Designing an antibody Fv against a TusA family sulfurtransferase

We begin with a proline, sitting just after a cysteine where a loop turns into a helix. Around it lie hydrophobic side chains, several lysines and an arginine. This is our site on the target, a sulfurtransferase TusA family protein from an Armatimonadota bacterium.

Here is the target: MTEIKADASLDCKGLLCPKPMVEMFKKMRGLIPGQILEVLSDDELAKKNIPDWCTKTGNEYLGFTEENKLLRFFVKKRA

And here is our starting Fv: VH: QVQLQESGPGLVKPSETLSLTCTVSGYSITSGAAWNWIRQPFGKGLEWMGYIIYDGSTFFNPSLKNRVTISRDTSKNQFSLKLSSVTAADTAVYYCARTDAPNGLSYWGQGTTVTVSS VL: DIQMTQSPSSLSASVGDRVTITCRASQDIDMVINWYQQKPGKAPKLLIYYDTSLKSGVPSRFSGSGSGTDYTFTISSLQPEDIATYFCQQLGEDTYTFGGGTKLEIK

This is the structural model for those sequences.
């Protein structure tokens, strides 16, 4: 798997929607277009909720990796 | 088509517990989202009371001084509000609503009026 | 505690006017603001989320802006169907806080 290099990281382990989403927005506000946010999560529903969030906010969803119940989502700030 | 509907007594005596239920159709309350209670005294603004999220965790407005309990019955796809030790100041329209990504209250019930009076 | 002050509490304007409503926090806490419209006898309706983003189907005459402690909701050209009360909502870490509302009437 190609490793994606994130420009910022947000730790959302132990959190469930809606809490991660507002924090994602705040982190993305500090990024410039093309930069990538990594979001750490242990919520299986984030596999649905984060792509939905990207669609609604116009940011690019790059996918996720999973290792031992830890999910790493990658979101690219819209140009 | 997601729909929310409040139900419960319209009249509650002072010092008693206000109890309301929101019945959700078109979406399972364990499949996602946050499930809110919001109230609005007549002629006044909106006050967020709390929510229960899809795993059963609850979060409350601290100004309600721990008088609020939110619970759910997943077999009936319902979530409920209890507000203890009510006074006339708790007279309001009570709404249930769903928080979606991106953190908006996009689906609301029609509201139910609860009057606190002897 | 963060206090949200919404102003004005009411206003009256003519069709075609530019209308501006403000929502101010007592502290700069990196706020995120949603805006709602409530018509008489109805539940509120989400118009704007995340400060500036219009919900799908919301007319482009509605807009949001702001940063820090001051956030603004604007109707660029008031229409008769815009008679309503408008609310801001601050999105906190664990909680939500609504502003006091602005009742908008047409002259």
């Amino acid at each position: 798997m190609t490793e994606i290099k994130a420009d910022a990281s947000l730790d959302c382990k132990g959190l469930l929607c809606p809490k991660p989403m507002v924090e994602m927005f705040k982190k993305m506000r500090g990024l410039i277009p093309g930069q990538i946010l990594e979001v750490l999560s242990d919520d299986e529903l984030a596999k649905k909720n984060i792509p939905d969030w990207c669609t609604k906010t116009g940011n690019e969803y790059l996918g996720f990796t999973e290792e031992n119940k830890l999910l790493r989502f990658f979101v690219k700030k819209r140009a | 088509q997601v729909q929310l509907q409040e139900s419960g007594p319209g009249l509650v005596k002072p010092s008693e517990t206000l109890s309301l239920t929101c019945t959700v159709s078109g979406y399972s309350i364990t499949s996602g989202a946050a499930w809110n209670w919001i109230r609005q005294p007549f002629g006044k603004g909106l006050e967020w009371m709390g929510y229960i999220i899809y795993d059963g965790s609850t979060f409350f407005n601290p100004s309600l001084k721990n008088r609020v309990t939110i619970s759910r019955d997943t077999s009936k796809n319902q979530f409920s509000l209890k507000l203890s030790s009510v006074t006339a100041a708790d007279t309001a329209v009570y709404y249930c609503a769903r928080t979606d990504a991106p953190n908006g209250l996009s689906y609301w019930g029609q509201g139910t009026t609860v009057t606190v009076s002897s | 505690d963060i206090q949200m002050t919404q102003s004005p509490s009411s206003l009256s304007a003519s069709v075609g006017d530019r209308v501006t409503i403000t929502c101010r926090a007592s502290q700069d806490i990196d706020m995120v603001i949603n805006w709602y419209q409530q018509k008489p006898g109805k539940a509120p309706k989400l118009l704007i989320y995340y400060d500036t983003s219009l919900k799908s189907g919301v007319p482009s005459r509605f807009s949001g802006s702001g940063s820090g402690t001051d956030y603004t909701f604007t109707i660029s050209s008031l229409q008769p169907e815009d008679i309503a009360t408008y609310f801001c909502q601050q999105l906190g870490e664990d909680t939500y806080t609504f502003g006091g509302g602005t009742k908008l009437e047409i002259k």

Binder residues carry H: or L: for the heavy or light chain, target residues have no prefix, and numbering is sequential along each chain. Every structure and every shift in binding we discuss is computed, and none has been checked by experiment.

Candidate 1. We modify the binder through H:Ile53→Val/H:Ala101→Ser, and its predicted affinity rises. In CDR-H2, the smaller valine still rests against Leu16. In CDR-H3, position 101 trades packing on Trp53 for a hydrogen bond from its backbone to Lys56. Either swap could be responsible, and we carry both forward.

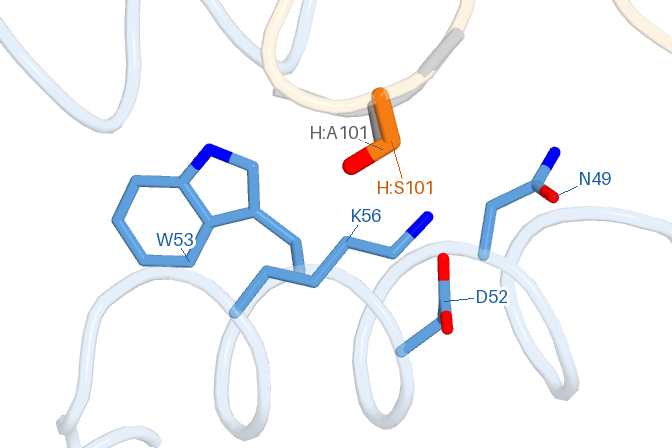
H:Ala101→Ser near Trp53 and Lys56, with the old side chain gray, the new one orange and target residues blue. In every panel, a dashed line is a polar contact in that particular model; a bond that most other predictions lack is treated as absent in the text.

Candidate 2. For L:Met31→Asn/L:Glu93→Tyr, predicted affinity falls relative to the best design so far. The asparagine meets Phe25 and hydrogen-bonds to Arg29, while the tyrosine bonds to Lys26. However, H:Ala34 leaves Pro18 and two backbone hydrogen bonds disappear elsewhere, which may outweigh those gains.

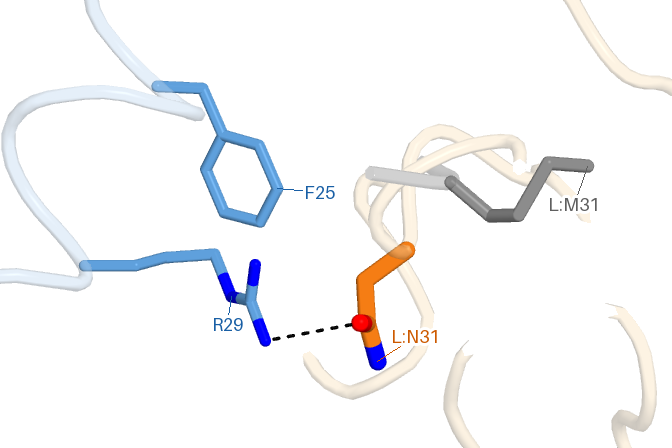
L:Met31→Asn beside Phe25 and Arg29.

Candidate 3. H:Ala34→Glu/L:Asp51→Tyr is expected to make the Fv a far looser binder. No reliable pose emerges, so we reason from the old contacts. A charge replaces the methyl group against nonpolar Pro18, and CDR-L2 gives up the acid that pairs with Arg29. Either could be costly.

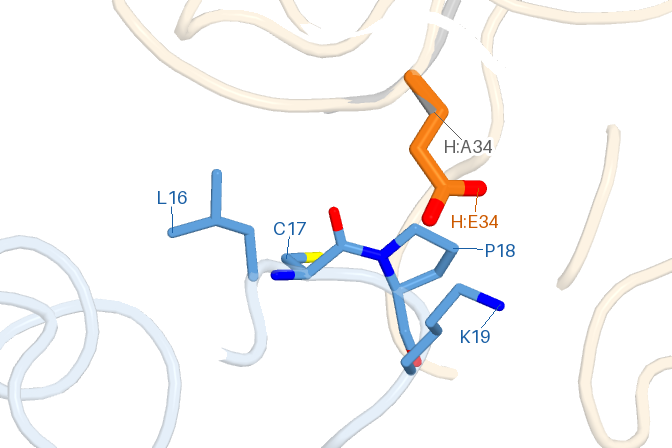
H:Ala34→Glu laid onto the earlier pose, near Pro18 and Lys19.

Candidate 4. If we introduce L:Gly92→Ala/L:Asp94→Glu in CDR-L3, we see looser predicted binding. The longer acid keeps the salt bridge to Lys19, and the alanine only grazes Lys26. Several heavy-chain contacts rearrange, including a lost bond from H:Tyr54 to the Cys17 backbone, so the added bulk may shift the fit.

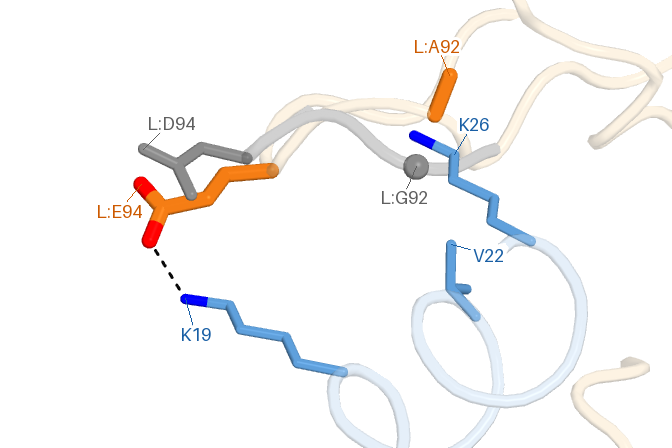
L:Gly92→Ala/L:Asp94→Glu with Lys19, Val22 and Lys26.

Candidate 5. Taken as a set, H:Asn103→Asp/L:Ile29→Asp/L:Glu93→Tyr appears to favor binding in the prediction. The tyrosine lies against Leu15 and Glu23, whereas the glutamate hardly reached Lys19. Meanwhile H:Asp103 gives up the asparagine's bonds to the Pro18 and Val22 backbone, and L:Asp29 merely brushes Lys26. Extra negative charge may suit this basic surface, but the contacts leave the cause open, and the same tyrosine appears in candidate 2. All three swaps stay.

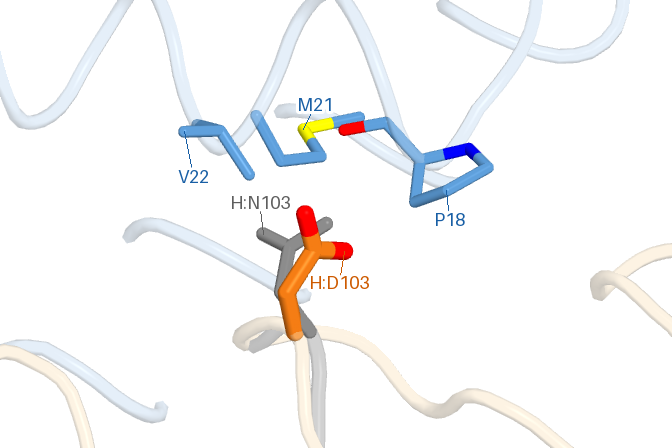
H:Asn103→Asp near Pro18, Met21 and Val22.

Candidate 6. We change the binder through H:Tyr51→Phe/L:Asp51→Gln, and its computed affinity falls steeply, with no dependable pose. The ring that lay on Pro18 loses its hydroxyl, and neutral glutamine cannot form a salt bridge with Arg29. Candidate 3 also removes that acid, which suggests the charge matters.

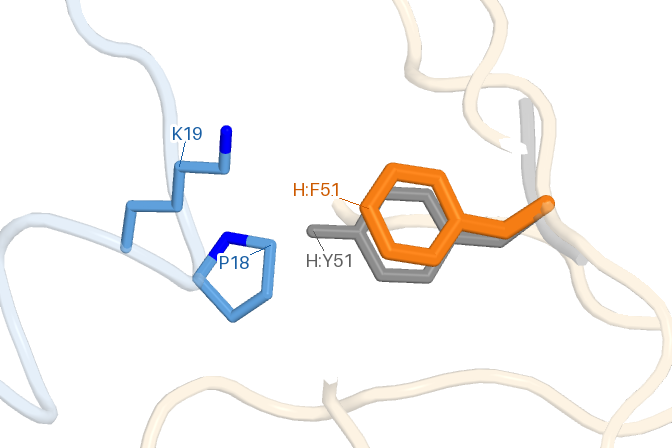
H:Tyr51→Phe laid onto the earlier pose, beside Pro18 and Lys19.

Candidate 7. For H:Ser101→Gly/L:Tyr50→Glu, predicted affinity drops sharply, and the pose is uncertain. The serine made only glancing contacts, but the CDR-L2 tyrosine sat against Phe25, Trp53 and Thr57 and hydrogen-bonded to Trp53. A carboxylate is probably a poor match for that aromatic patch.

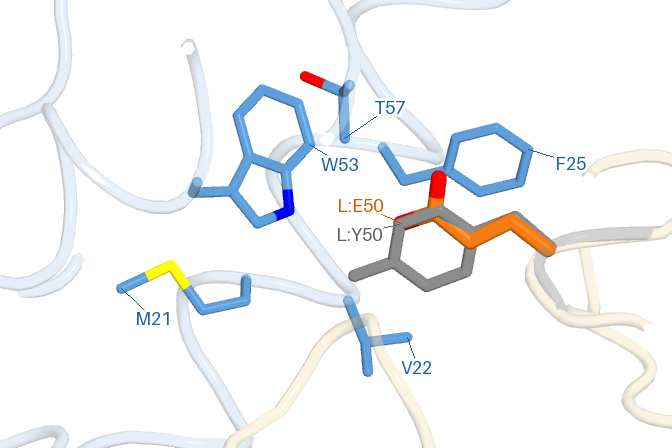
L:Tyr50→Glu laid onto the earlier pose, among Phe25, Trp53 and Thr57.

Candidate 8. H:Ser101→Gly/L:Tyr93→His is predicted to give a looser binder than the best design so far. Glycine, like serine, only skims the target. Histidine loses the tyrosine's packing on Leu15 and Glu23, so the smaller ring may be at fault, though glycine could also loosen CDR-H3.

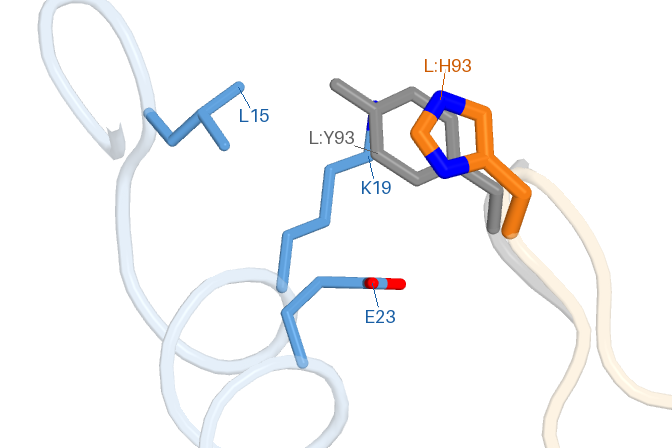
L:Tyr93→His with Leu15, Lys19 and Glu23.

Candidate 9. If we introduce H:Tyr54→Leu/L:Tyr93→Trp, we see much looser modelled binding and no trustworthy pose. Consider what H:Tyr54 does: it touches Leu16, Cys17, Asp43 and Leu45, and hydrogen-bonds to Asp43 and the Cys17 backbone. A leucine side chain can make neither bond. Tryptophan may also be too bulky beside Leu15 and Glu23.

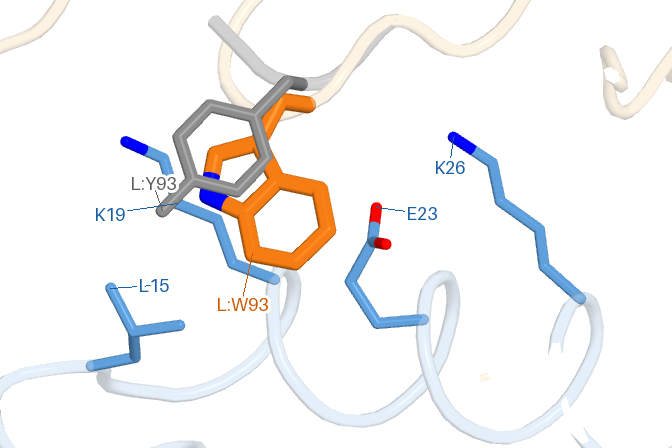
L:Tyr93→Trp laid onto the earlier pose, near Leu15 and Glu23.

Candidate 10. Taken together, L:Asp30→Ala/L:Tyr50→Phe appears to strongly disfavor binding in the model. Alanine removes a CDR-L1 salt bridge to Arg29. Phenylalanine stays against Phe25 and Trp53, but loses the Thr57 contact and the hydrogen bond to Trp53. Two polar links go at once, so we cannot divide the blame.

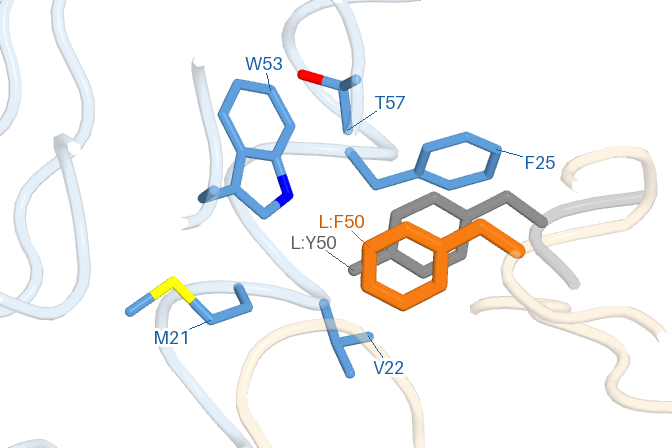
L:Tyr50→Phe among Phe25, Trp53 and Thr57.

Candidate 11. We modify the binder through L:Tyr50→Phe/L:Tyr96→Met, and its predicted affinity falls a long way. Here the phenylalanine keeps all three packing partners, yet again lacks the bond to Trp53. Since L:Tyr96 only grazed Pro18, suspicion falls on the hydroxyl of L:Tyr50, although the methionine could disturb the Fv itself.

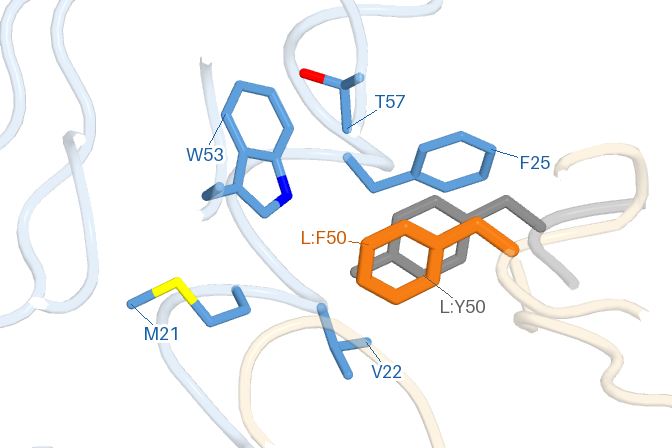
L:Tyr50→Phe with Met21, Phe25, Trp53 and Thr57.

Candidate 12. For H:Tyr51→Asn/L:Asp30→Glu/L:Tyr93→Pro, computed affinity falls far below the best design so far. Asparagine lets go of Pro18, and proline abandons Leu15 and Glu23. Notice that glutamate keeps the charge but loses the Arg29 salt bridge, so side-chain length seems to matter too.

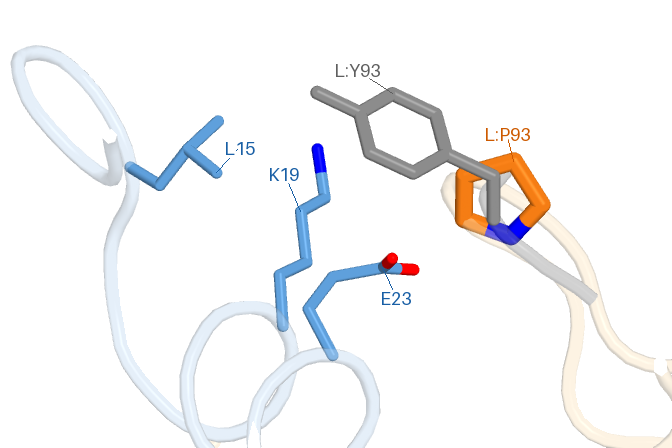
L:Tyr93→Pro near Leu15, Lys19 and Glu23.

Candidate 13. H:Tyr51→Asn/L:Tyr49→Phe is expected to make a looser binder. At the light-chain framework position, either ring just brushes Lys56. The likelier cause is in CDR-H2, where asparagine again leaves Pro18 and nearby H:Tyr54 loses its Cys17 bond and its packing on Asp43.

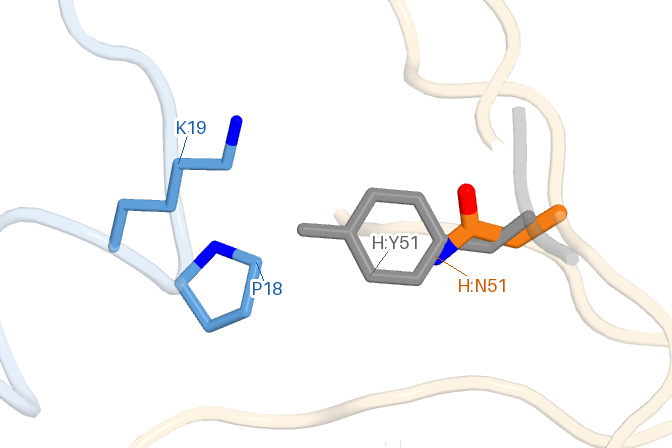
H:Tyr51→Asn beside Pro18 and Lys19.

Candidate 14. If we introduce H:Val53→Leu/L:Tyr93→Met, predicted binding loosens. Leucine reaches Leu16 more fully than valine, but H:Tyr51 slips off Pro18 and H:Tyr54 stops packing against Asp43, perhaps through crowding. Methionine keeps the tyrosine's contact with Glu23 and loses Leu15.

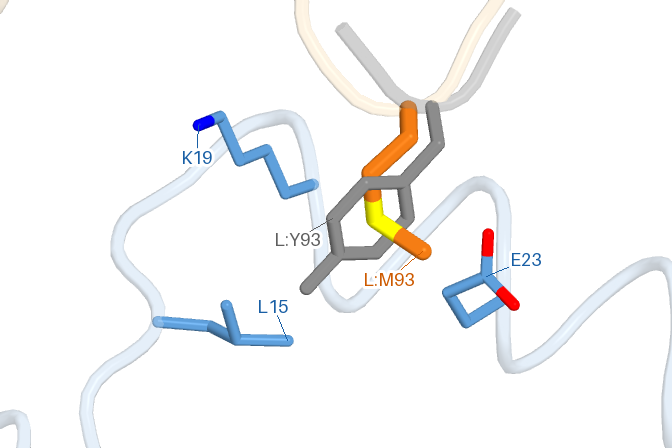
L:Tyr93→Met with Leu15, Lys19 and Glu23.

Candidate 15. Taken as a pair, H:Thr99→Leu/L:Met31→Asn is predicted to favor binding. Both positions keep their contacts: H:Leu99 rests on Pro18, and the backbone of L:Asn31 bonds to Arg29. L:Tyr49 also regains a bond to the Lys56 backbone. Leucine plausibly suits the nonpolar proline ring better than threonine, though neither swap is tested alone. We keep both.

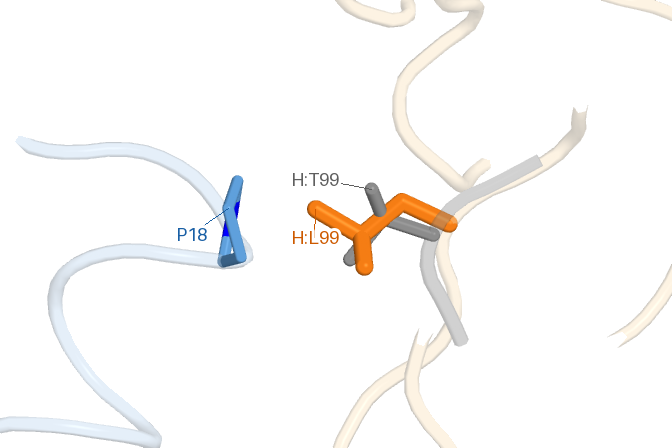
H:Thr99→Leu beside Pro18.

Candidate 16. We alter the binder through H:Ala34→Tyr/H:Pro102→Gln, and its predicted affinity falls sharply. Tyrosine spreads over Cys17, Pro18 and Lys19, and glutamine bonds to the backbone of Asn49 and Trp53. Yet H:Tyr51, H:Tyr54 and H:Phe59 each lose a packing partner. The large ring may displace CDR-H2, while CDR-H3 may miss the rigid proline that lay against Trp53, Lys56 and Thr57.

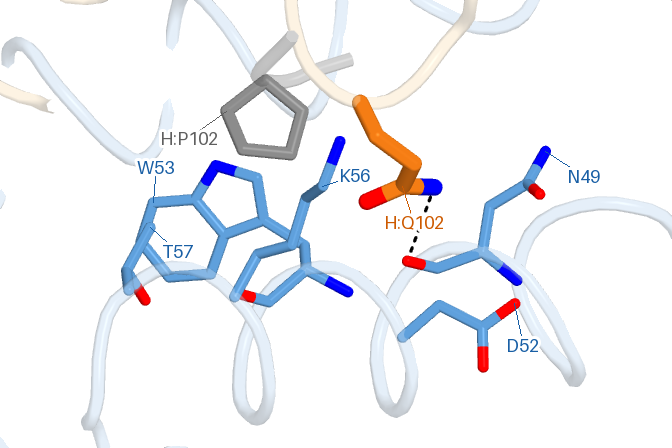
H:Pro102→Gln near Asn49, Trp53 and Lys56.

Candidate 17. For H:Phe59→Met/H:Leu99→Lys, modelled affinity drops greatly, leaving no credible pose to inspect. Lysine would bring a charge against Pro18, echoing candidate 3, and methionine removes the flat ring that lay along Lys19. Both are plausible penalties.

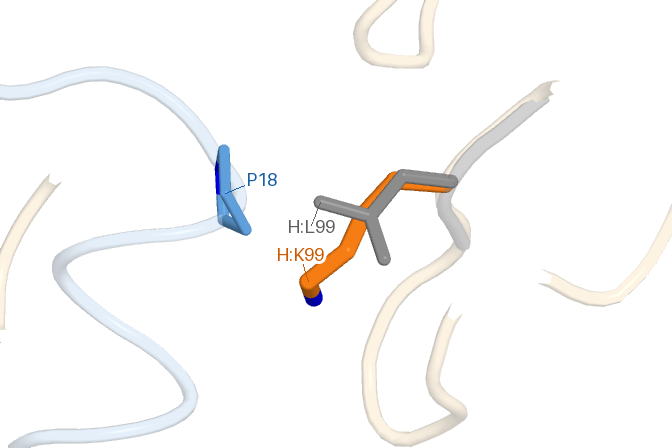
H:Leu99→Lys laid onto the earlier pose, beside Pro18.

Our best design overall is therefore candidate 15, which is predicted to bind far better than the start. It carries H:Ile53→Val/H:Thr99→Leu/H:Ala101→Ser/H:Asn103→Asp and L:Ile29→Asp/L:Met31→Asn/L:Glu93→Tyr.

Here is its sequence: VH: QVQLQESGPGLVKPSETLSLTCTVSGYSITSGAAWNWIRQPFGKGLEWMGYIVYDGSTFFNPSLKNRVTISRDTSKNQFSLKLSSVTAADTAVYYCARLDSPDGLSYWGQGTTVTVSS VL: DIQMTQSPSSLSASVGDRVTITCRASQDDDNVINWYQQKPGKAPKLLIYYDTSLKSGVPSRFSGSGSGTDYTFTISSLQPEDIATYFCQQLGYDTYTFGGGTKLEIK

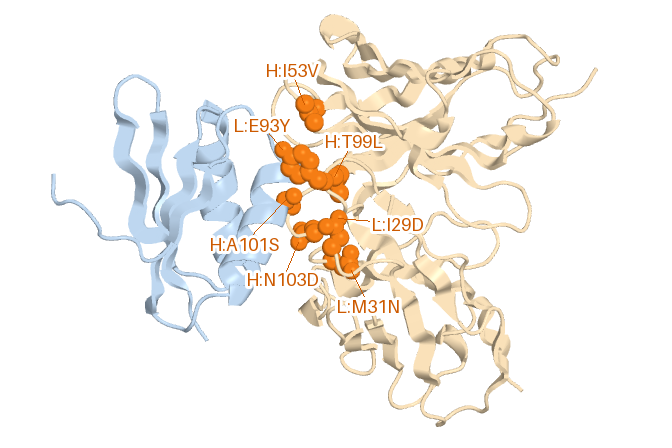
The final complex, with the target pale blue, the binder pale orange and side chains that differ from the start as orange spheres.

So what does this target want? Because the swaps come in groups, our reading of each position is an inference. Around Pro18, the predictions favor uncharged packing from H:Tyr51 and H:Leu99, with H:Ala34 kept small. They favor tyrosines that both pack and hydrogen-bond: H:Tyr54 at Cys17 and Asp43, and L:Tyr50 at Phe25 and Trp53. L:Tyr93 against Glu23, H:Phe59 along Lys19 and H:Pro102 by Trp53 extend that packing.

For the basic residues, the predictions favor aspartates. In the final model, L:Asp30 and L:Asp51 pair with Arg29, L:Asp94 with Lys19, and H:Asp103 with Lys56. They disfavor placing a charge beside Pro18, stripping the hydroxyl from L:Tyr50, lengthening or neutralizing the acids facing Arg29 and Lys19, and adding bulk that wins new contacts at the expense of those CDR-H2 already makes.